Student: What surface of the target does the binder cover?

Tutor: A patch of loops and strands on a bacterial PA14 domain-containing protein, mixing hydrophobic and charged side chains. The structures and outcomes here are all predictions, with no measured affinity behind them.

Student: The target reads: MIEWFALDLKGFFSLPADVVPGDYQFAFASDDGAILDLDGKTVLNHDGHHHTTWKCASQPVSLKAGDKLPMRIRYFQGPRVEIALQLFWRSWSQKSKPCDGSSKAQFEIVPAEAFSH

The starting nanobody reads: QVQLQESGGGLVQAGGSLRLSCAASGRTSSILLMGWFRQAPGKEREFVATVNWDDGSIVYADFVKGRFTLSRDNAKNMVYLQMNSLKPEDTAVYYCGALPKDSPGPFRLSNWYWGQGTQVTVSS

Computed backbone of the complex, before any changes:
């Protein structure tokens, strides 16, 4: 019976080989809260006790080919029936599009190959 | 649909210069990004430089900083890559690429239109 838990995941983020360098917007869809740090900076803070909701970063992350950025994800789960954590991204040029999972938002899930330990 | 035509490649001695040109035709009003990639034999296609058509911002790969300059002519739907101080390791096929505005998510290469490529050979 687990009502509360937290994860502190550390690793590296690298731009996938098939993605062009540039400015990107990260977003969480999480239940409950999640925080993403890249290169020692908090880039996305969706902390709090909530249903699965979206939070989009208010600042871009500039990504370059060959970067291997230290990454930290802190995930928090309160007493709820659902557990959800998904990390999405899109180009920063799309930042004014909806912050949700709709097709108009044009977010894609960050692929597993971007993460390493 | 966007079609891309590169020109300006060739053989040049180390230290020399070349200017590559890329002309876009077709549905050019839908372009978000346009720019250059390169591919040496036995290697993966490598980002060189792009310009964002909406805001004019330019991104360069670190290895070309200070040597290559990307520019554009919006009226002609052209981009240019001025390559100076060329080195033998710059030898590659250079591809012009364009990304449509309606492409989903990140700037994945599979969503790009590509030209046929132009060979750049830098001799020592």
């Amino acid at each position: 019976m687990i009502e509360w838990f937290a994860l502190d995941l550390k690793g590296f983020f690298s731009l996938p080989a098939d993605v062009v360098p540039g400015d990107y917007q990260f977003a969480f869809a999480s239940d409950d809260g999640a925080i993403l740090d890249l290169d020692g900076k908090t880039v996305l803070n969706h902390d709090g006790h909530h249903h699965t909701t979206w939070k989009c970063a208010s600042q871009p992350v500039s990504l370059k080919a060959g970067d291997k950025l230290p990454m930290r994800i802190r995930y928090f789960q309160g007493p709820r029936v659902e557990i959800a954590l998904q990390l999405f991204w899109r180009s920063w040029s799309q930042k004014s599009k909806p912050c949700d999972g709709s097709s108009k938002a044009q977010f894609e899930i960050v692929p597993a190959e971007a993460f390493s330990h | 649909q966007v079609q891309l035509q590169e020109s300006g490649g060739g053989l040049v001695q180390a230290g020399g210069s070349l200017r590559l040109s890329c002309a876009a035709s077709g549905r050019t009003s839908s372009i978000l990004l346009m720019g250059w990639f390169r591919q040496a034999p036995g290697k993966e296609r490598e980002f060189v430089a792009t310009v964002n058509w909406d805001d004019g911002s330019i991104v360069y790969a670190d290895f070309v900083k200070g040597r290559f300059t990307l520019s554009r002519d919006n009226a002609k739907n052209m981009v240019y890559l001025q390559m100076n101080s060329l080195k033998p390791e710059d030898t590659a096929v250079y591809y012009c690429g364009a990304l449509p505005k309606d492409s989903p998510g990140p700037f994945r290469l599979s969503n790009w239109y590509w030209g046929q490529g132009t060979q750049v050979t830098v001799s020592s």

How do they meet?

Tutor: Numbering each chain sequentially, the binder's CDR3 makes backbone hydrogen bonds with target D18, V20, S91, Q94 and Q106. Framework residues F37 and F47 rest against target V20.

Student: With W112D in CDR3, how would the binder fare against the incumbent, our best design so far?

Tutor: Likely on par, so the starting design stays. Tryptophan lies against target V20, while aspartate finds no lasting partner. That contact appears dispensable here.

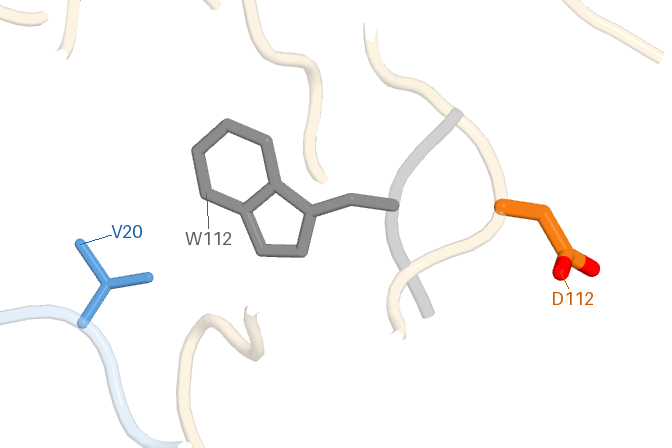
W112D beside target V20, with the old side chain gray, the new one orange and target residues blue. Throughout, dashed lines are the polar contacts of just the one model drawn; the text counts only contacts that most of the models share.

Student: Does F107M, also in CDR3, outperform the incumbent?

Tutor: Yes, it is predicted to, and becomes the incumbent. Both residues bond backbone to backbone with target V20 and touch S91. Methionine gives up packing against V20 but reaches G22 and Y24, adding a backbone hydrogen bond to Y24. Its flexible chain may fit better than a rigid ring.

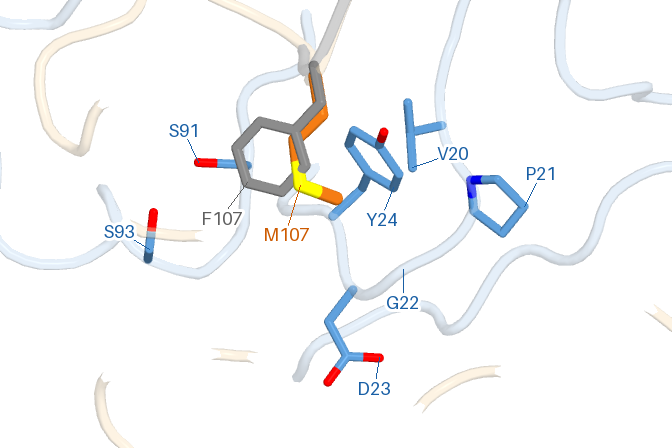
F107M with target V20, G22, Y24 and S91.

Student: Would G105N, in the same loop, make a stronger or weaker binder?

Tutor: Much weaker, by prediction. Glycine's backbone pairs with those of target S91 and Q106, whereas the mutant cannot be placed reliably. Such a close approach probably leaves little room for a side chain.

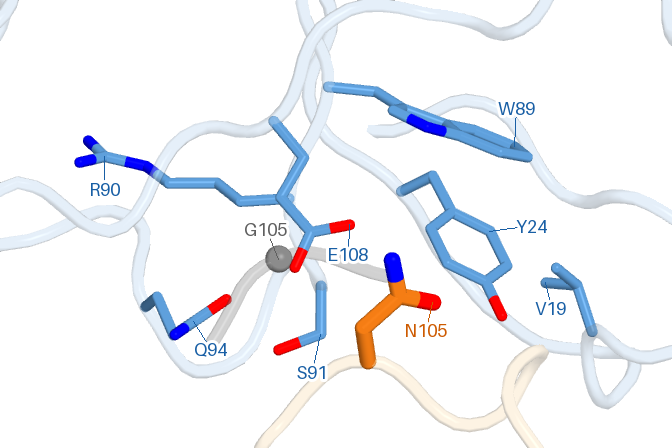
G105N laid onto the earlier pose, near target W89, R90 and S91.

Student: How would L32H in CDR1 fare together with P106R in CDR3?

Tutor: Likely worse than the incumbent. Histidine trades leucine's packing against target S93 for hydrogen bonds to S91 and S93. Arginine leaves proline's nest of target V19, Y24, W89 and E108, touching Q94 and making a backbone hydrogen bond to E108. Binder F37, S103 and G105 lose contacts too. Vacating that largely hydrophobic nest may be the cost, but neither mutation is isolated.

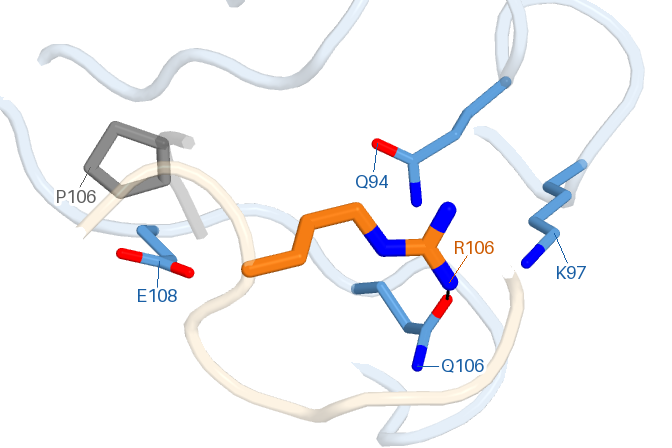
P106R near target Q94, Q106 and E108, with the old binder laid onto the new pose.

Student: Is it fair to say P104S in CDR3 beats the incumbent?

Tutor: No, the two are predicted to be on par, so proline stays. Serine keeps its contact with target Q106 and also touches E108, suggesting the ring is not essential here.

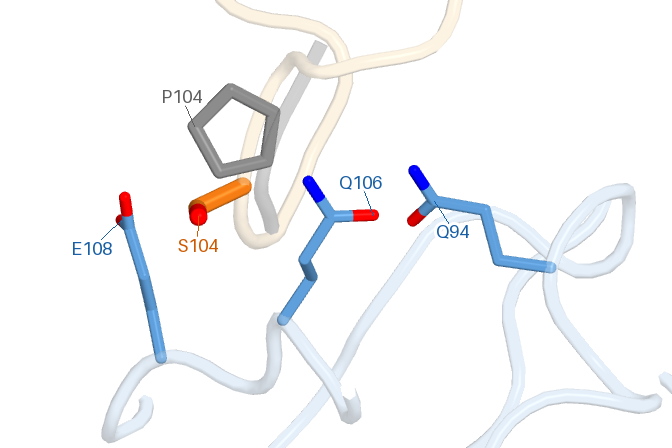
P104S with target Q94, Q106 and E108.

Student: With W53G in CDR2 and R108K in CDR3, would you call the binder stronger or weaker?

Tutor: Stronger, as modelled, and both are carried forward. Neither residue at binder position 53 holds on to the target. Arginine forms salt bridges with target D18 and E108 and touches V19; lysine keeps only the bridge to E108. The contacts don't explain the gain, and neither mutation can take sole credit.

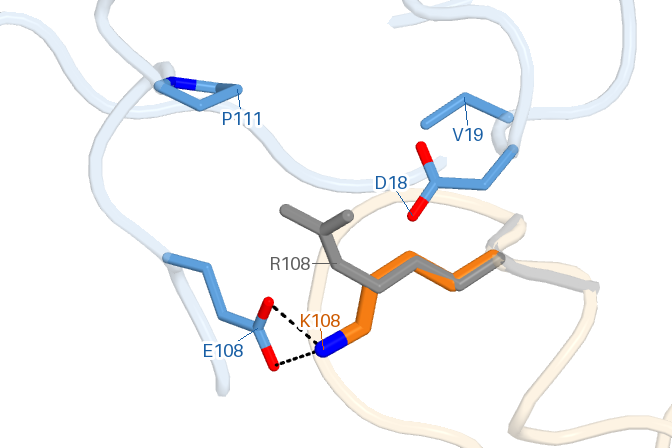
R108K with target D18, V19 and E108.

Student: How would P104K with K108S compare with the incumbent?

Tutor: Likely far worse. Proline touches target Q106 and the original lysine bridges to target E108, but the mutant has no trustworthy binding position. Losing the charge pair could be responsible, as could a long side chain at 104.

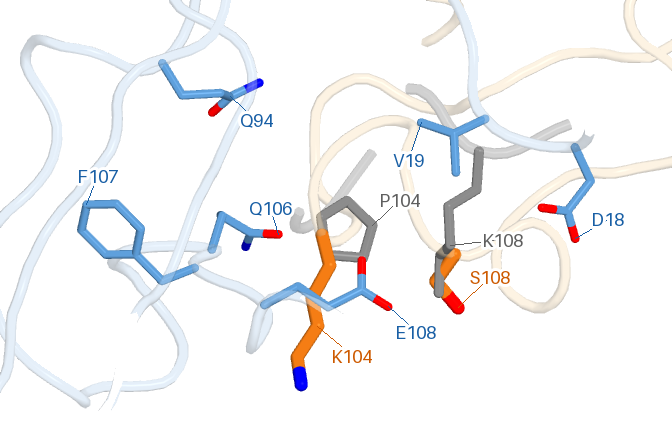
P104K and K108S near target D18, Q106 and E108.

Student: Does the CDR3 pair S103L and G105K outperform the incumbent?

Tutor: No, it is predicted to fall far short. Serine has a backbone hydrogen bond to target Q94, and glycine has its pairing with S91 and Q106; the mutant's placement is too uncertain to assign contacts. Given G105N, replacing glycine is the likelier cause, though leucine may contribute.

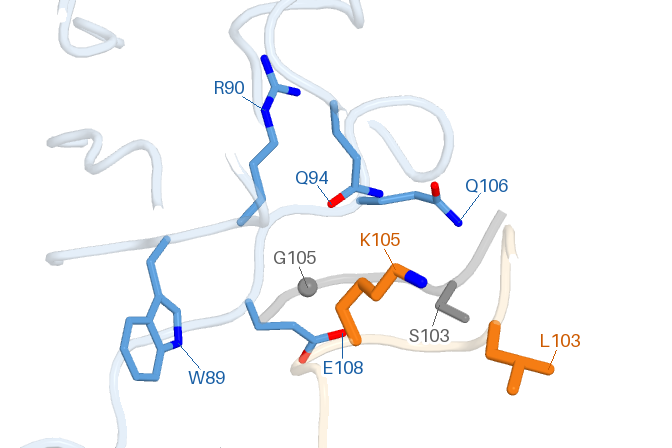
S103L and G105K near target W89, Q94 and Q106.

Student: Would S103A with P106V give a stronger or weaker binder?

Tutor: A far weaker one is expected. Alanine's backbone bond goes to target Q106 instead of Q94. Valine still touches target W89 and E108 but swaps Y24 for V19, while binder L32, D102 and P104 lose contacts. Proline's ring may shape the loop in a way valine cannot, although the paired mutation clouds that inference.

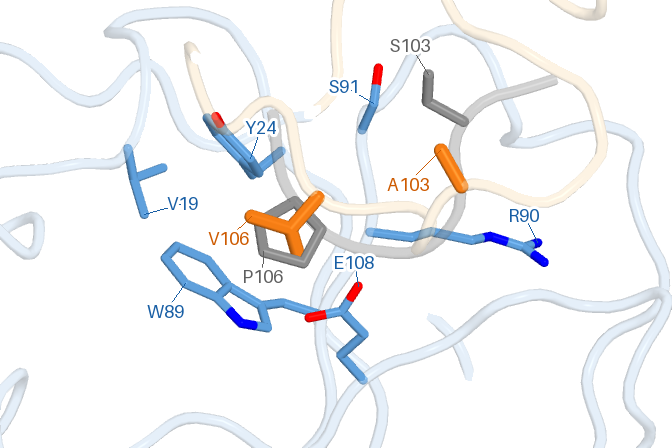
S103A and P106V near target V19, Y24, W89 and E108.

Student: Were the binder to carry L32I and G105L, how would it fare?

Tutor: Likely far worse than the incumbent. Leucine 32 rests against target S93 and glycine bonds with S91 and Q106, but the mutant yields no dependable arrangement. L32I is not isolated, yet polar, charged and hydrophobic replacements for glycine all accompany steep drops, pointing to space or backbone shape.

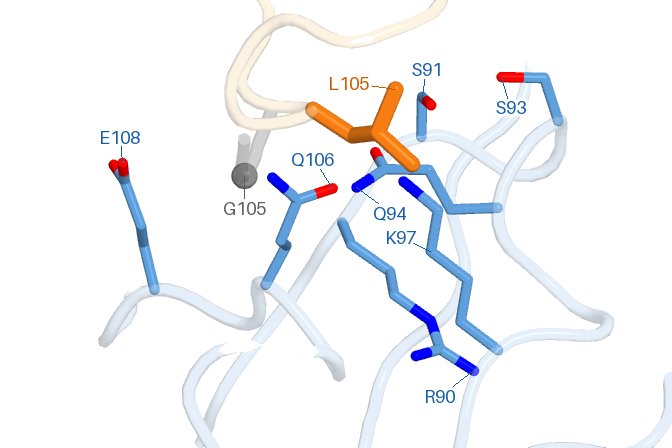
G105L laid onto the earlier pose, near target S91, Q94 and Q106.

Student: Is W112F an improvement on the incumbent?

Tutor: Yes, a large predicted one, and it becomes the incumbent. Both rings lie against target V20, and binder S103 loses its backbone bond to Q94. The smaller ring may sit more comfortably, but since aspartate was tolerated in the starting design, the contacts alone don't account for this gain.

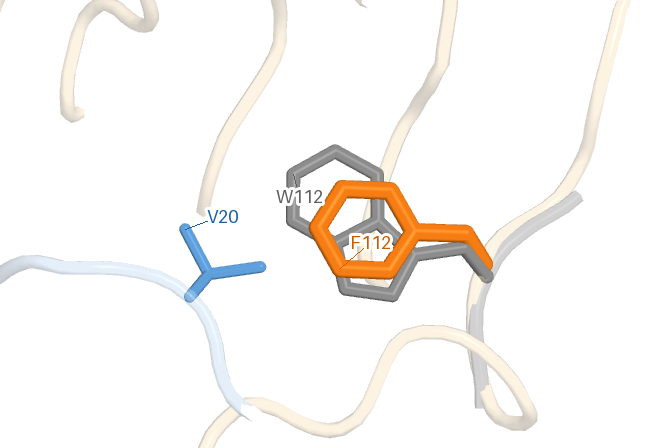
W112F beside target V20.

Student: Stronger or weaker with S103E?

Tutor: Neither; the prediction is comparable, and serine stays. Serine now only grazes target Q94 and Q106, whereas glutamate makes a backbone hydrogen bond to Q94. Binder D62 and D102 gain salt bridges with target K64 and K97. Such exposed pairings may add little because water competes for them.

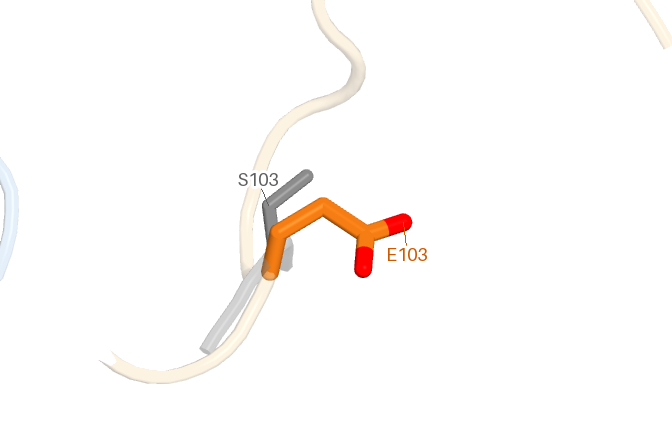
S103E, with no target residue near enough to draw.

Student: How would P106E fare against the incumbent?

Tutor: Likely far worse. Glutamate still touches target W89 and E108, but loses proline's packing against V19 and Y24, keeping only a backbone bond to the latter. Its negative charge sits close to target E108, and binder K108 loses its salt bridge there. Binder M107's bond to Y24 also goes. Repulsion and poorer packing probably outweigh new contacts, such as binder N52's hydrogen bond to target S93.

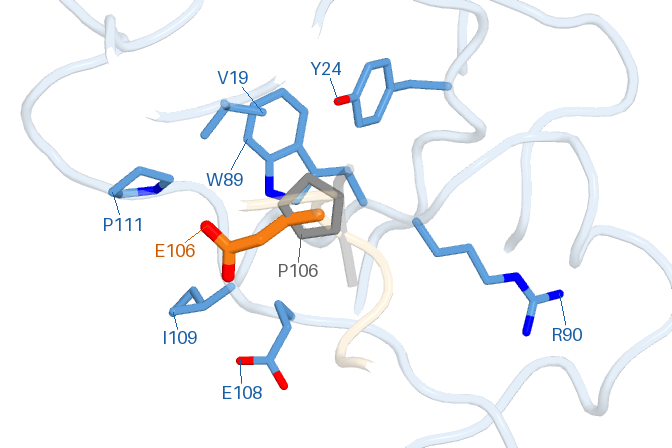
P106E with target V19, Y24, W89 and E108.

Student: Does V59I in CDR2 outperform the incumbent?

Tutor: No, it is modelled as level, so valine remains. Valine only brushes target P21, while the longer isoleucine settles against it. Extra packing at this edge seems to matter little.

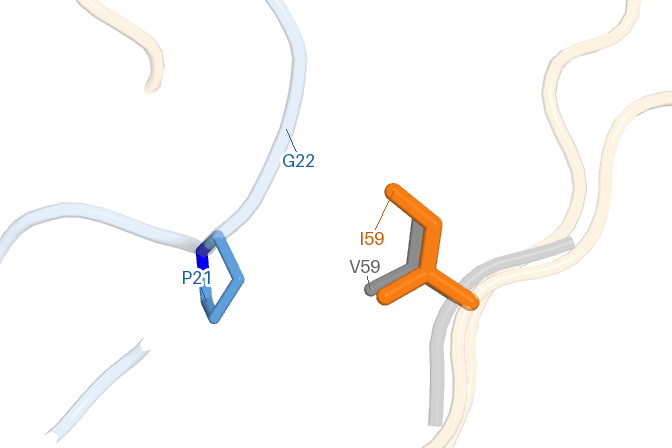
V59I with target P21 and G22.

Student: Would you call P106A stronger or weaker?

Tutor: Weaker, by prediction. Alanine keeps target W89 and makes a backbone bond to E108, but no longer reaches V19 or Y24. Binder K108 gains packing against target E108, while binder L109 slips off V20. With no charge introduced, this suggests that proline's fit and rigidity matter in themselves.

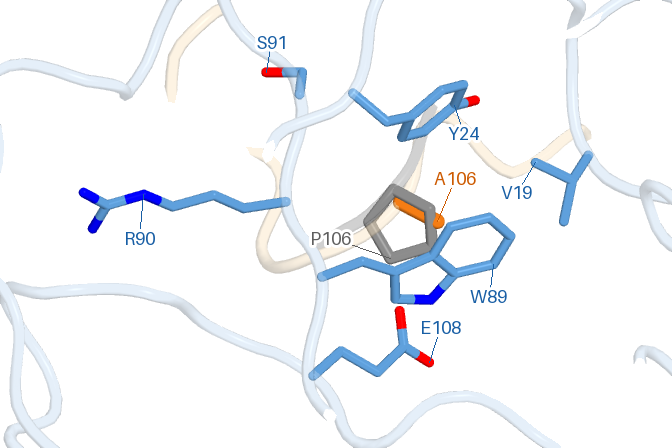
P106A with target V19, Y24, W89 and E108.

Student: And with K101R in CDR3, how would the binder compare?

Tutor: Likely on par, so lysine stays. It has no consistent target partner, and arginine only skims target K97, while binder S103 regains its bond to Q94. Exchanging positive residues at the margin appears to change little.

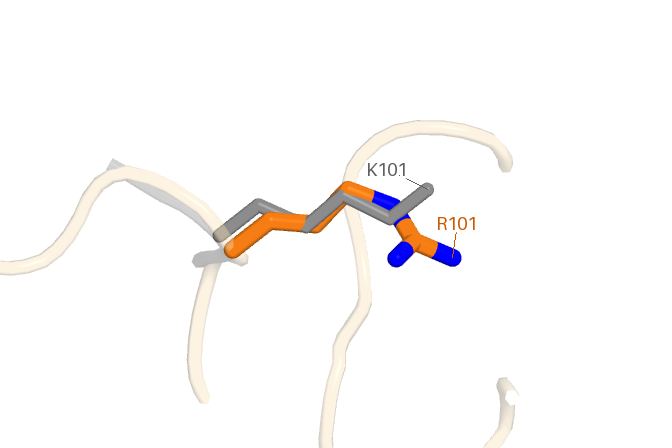
K101R, with no target residue near enough to draw.

Student: Which design is best overall?

Tutor: The one carrying W53G, F107M, R108K and W112F. It is predicted to bind far better than the start, with a confidently modelled interface: QVQLQESGGGLVQAGGSLRLSCAASGRTSSILLMGWFRQAPGKEREFVATVNGDDGSIVYADFVKGRFTLSRDNAKNMVYLQMNSLKPEDTAVYYCGALPKDSPGPMKLSNFYWGQGTQVTVSS

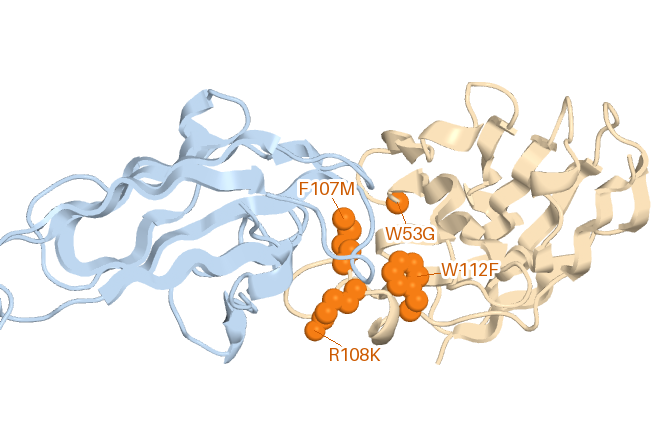
The final complex, target pale blue and binder pale orange, with side chains changed from the start as orange spheres.

Student: So what does this target want from a binder?

Tutor: The predictions favor a CDR3 whose residues 105 to 109 lie close along the surface. Glycine at 105 pairs with the backbone of target S91 and Q106. Proline at 106 nestles among target V19, Y24, W89 and E108. Flexible methionine at 107 reaches target G22 and Y24, and L109 bonds to the backbone of target D18. A positive residue at 108 pairs with target E108, though its contribution is never isolated. Phenylalanine is favored over tryptophan at 112, joining binder F37 and F47 around target V20.

Binder positions 59, 101, 103 and 104 tolerate the single mutations tried, without clear gain. The predictions argue against any side chain at 105 and against replacing proline at 106, particularly with a negative charge beside target E108.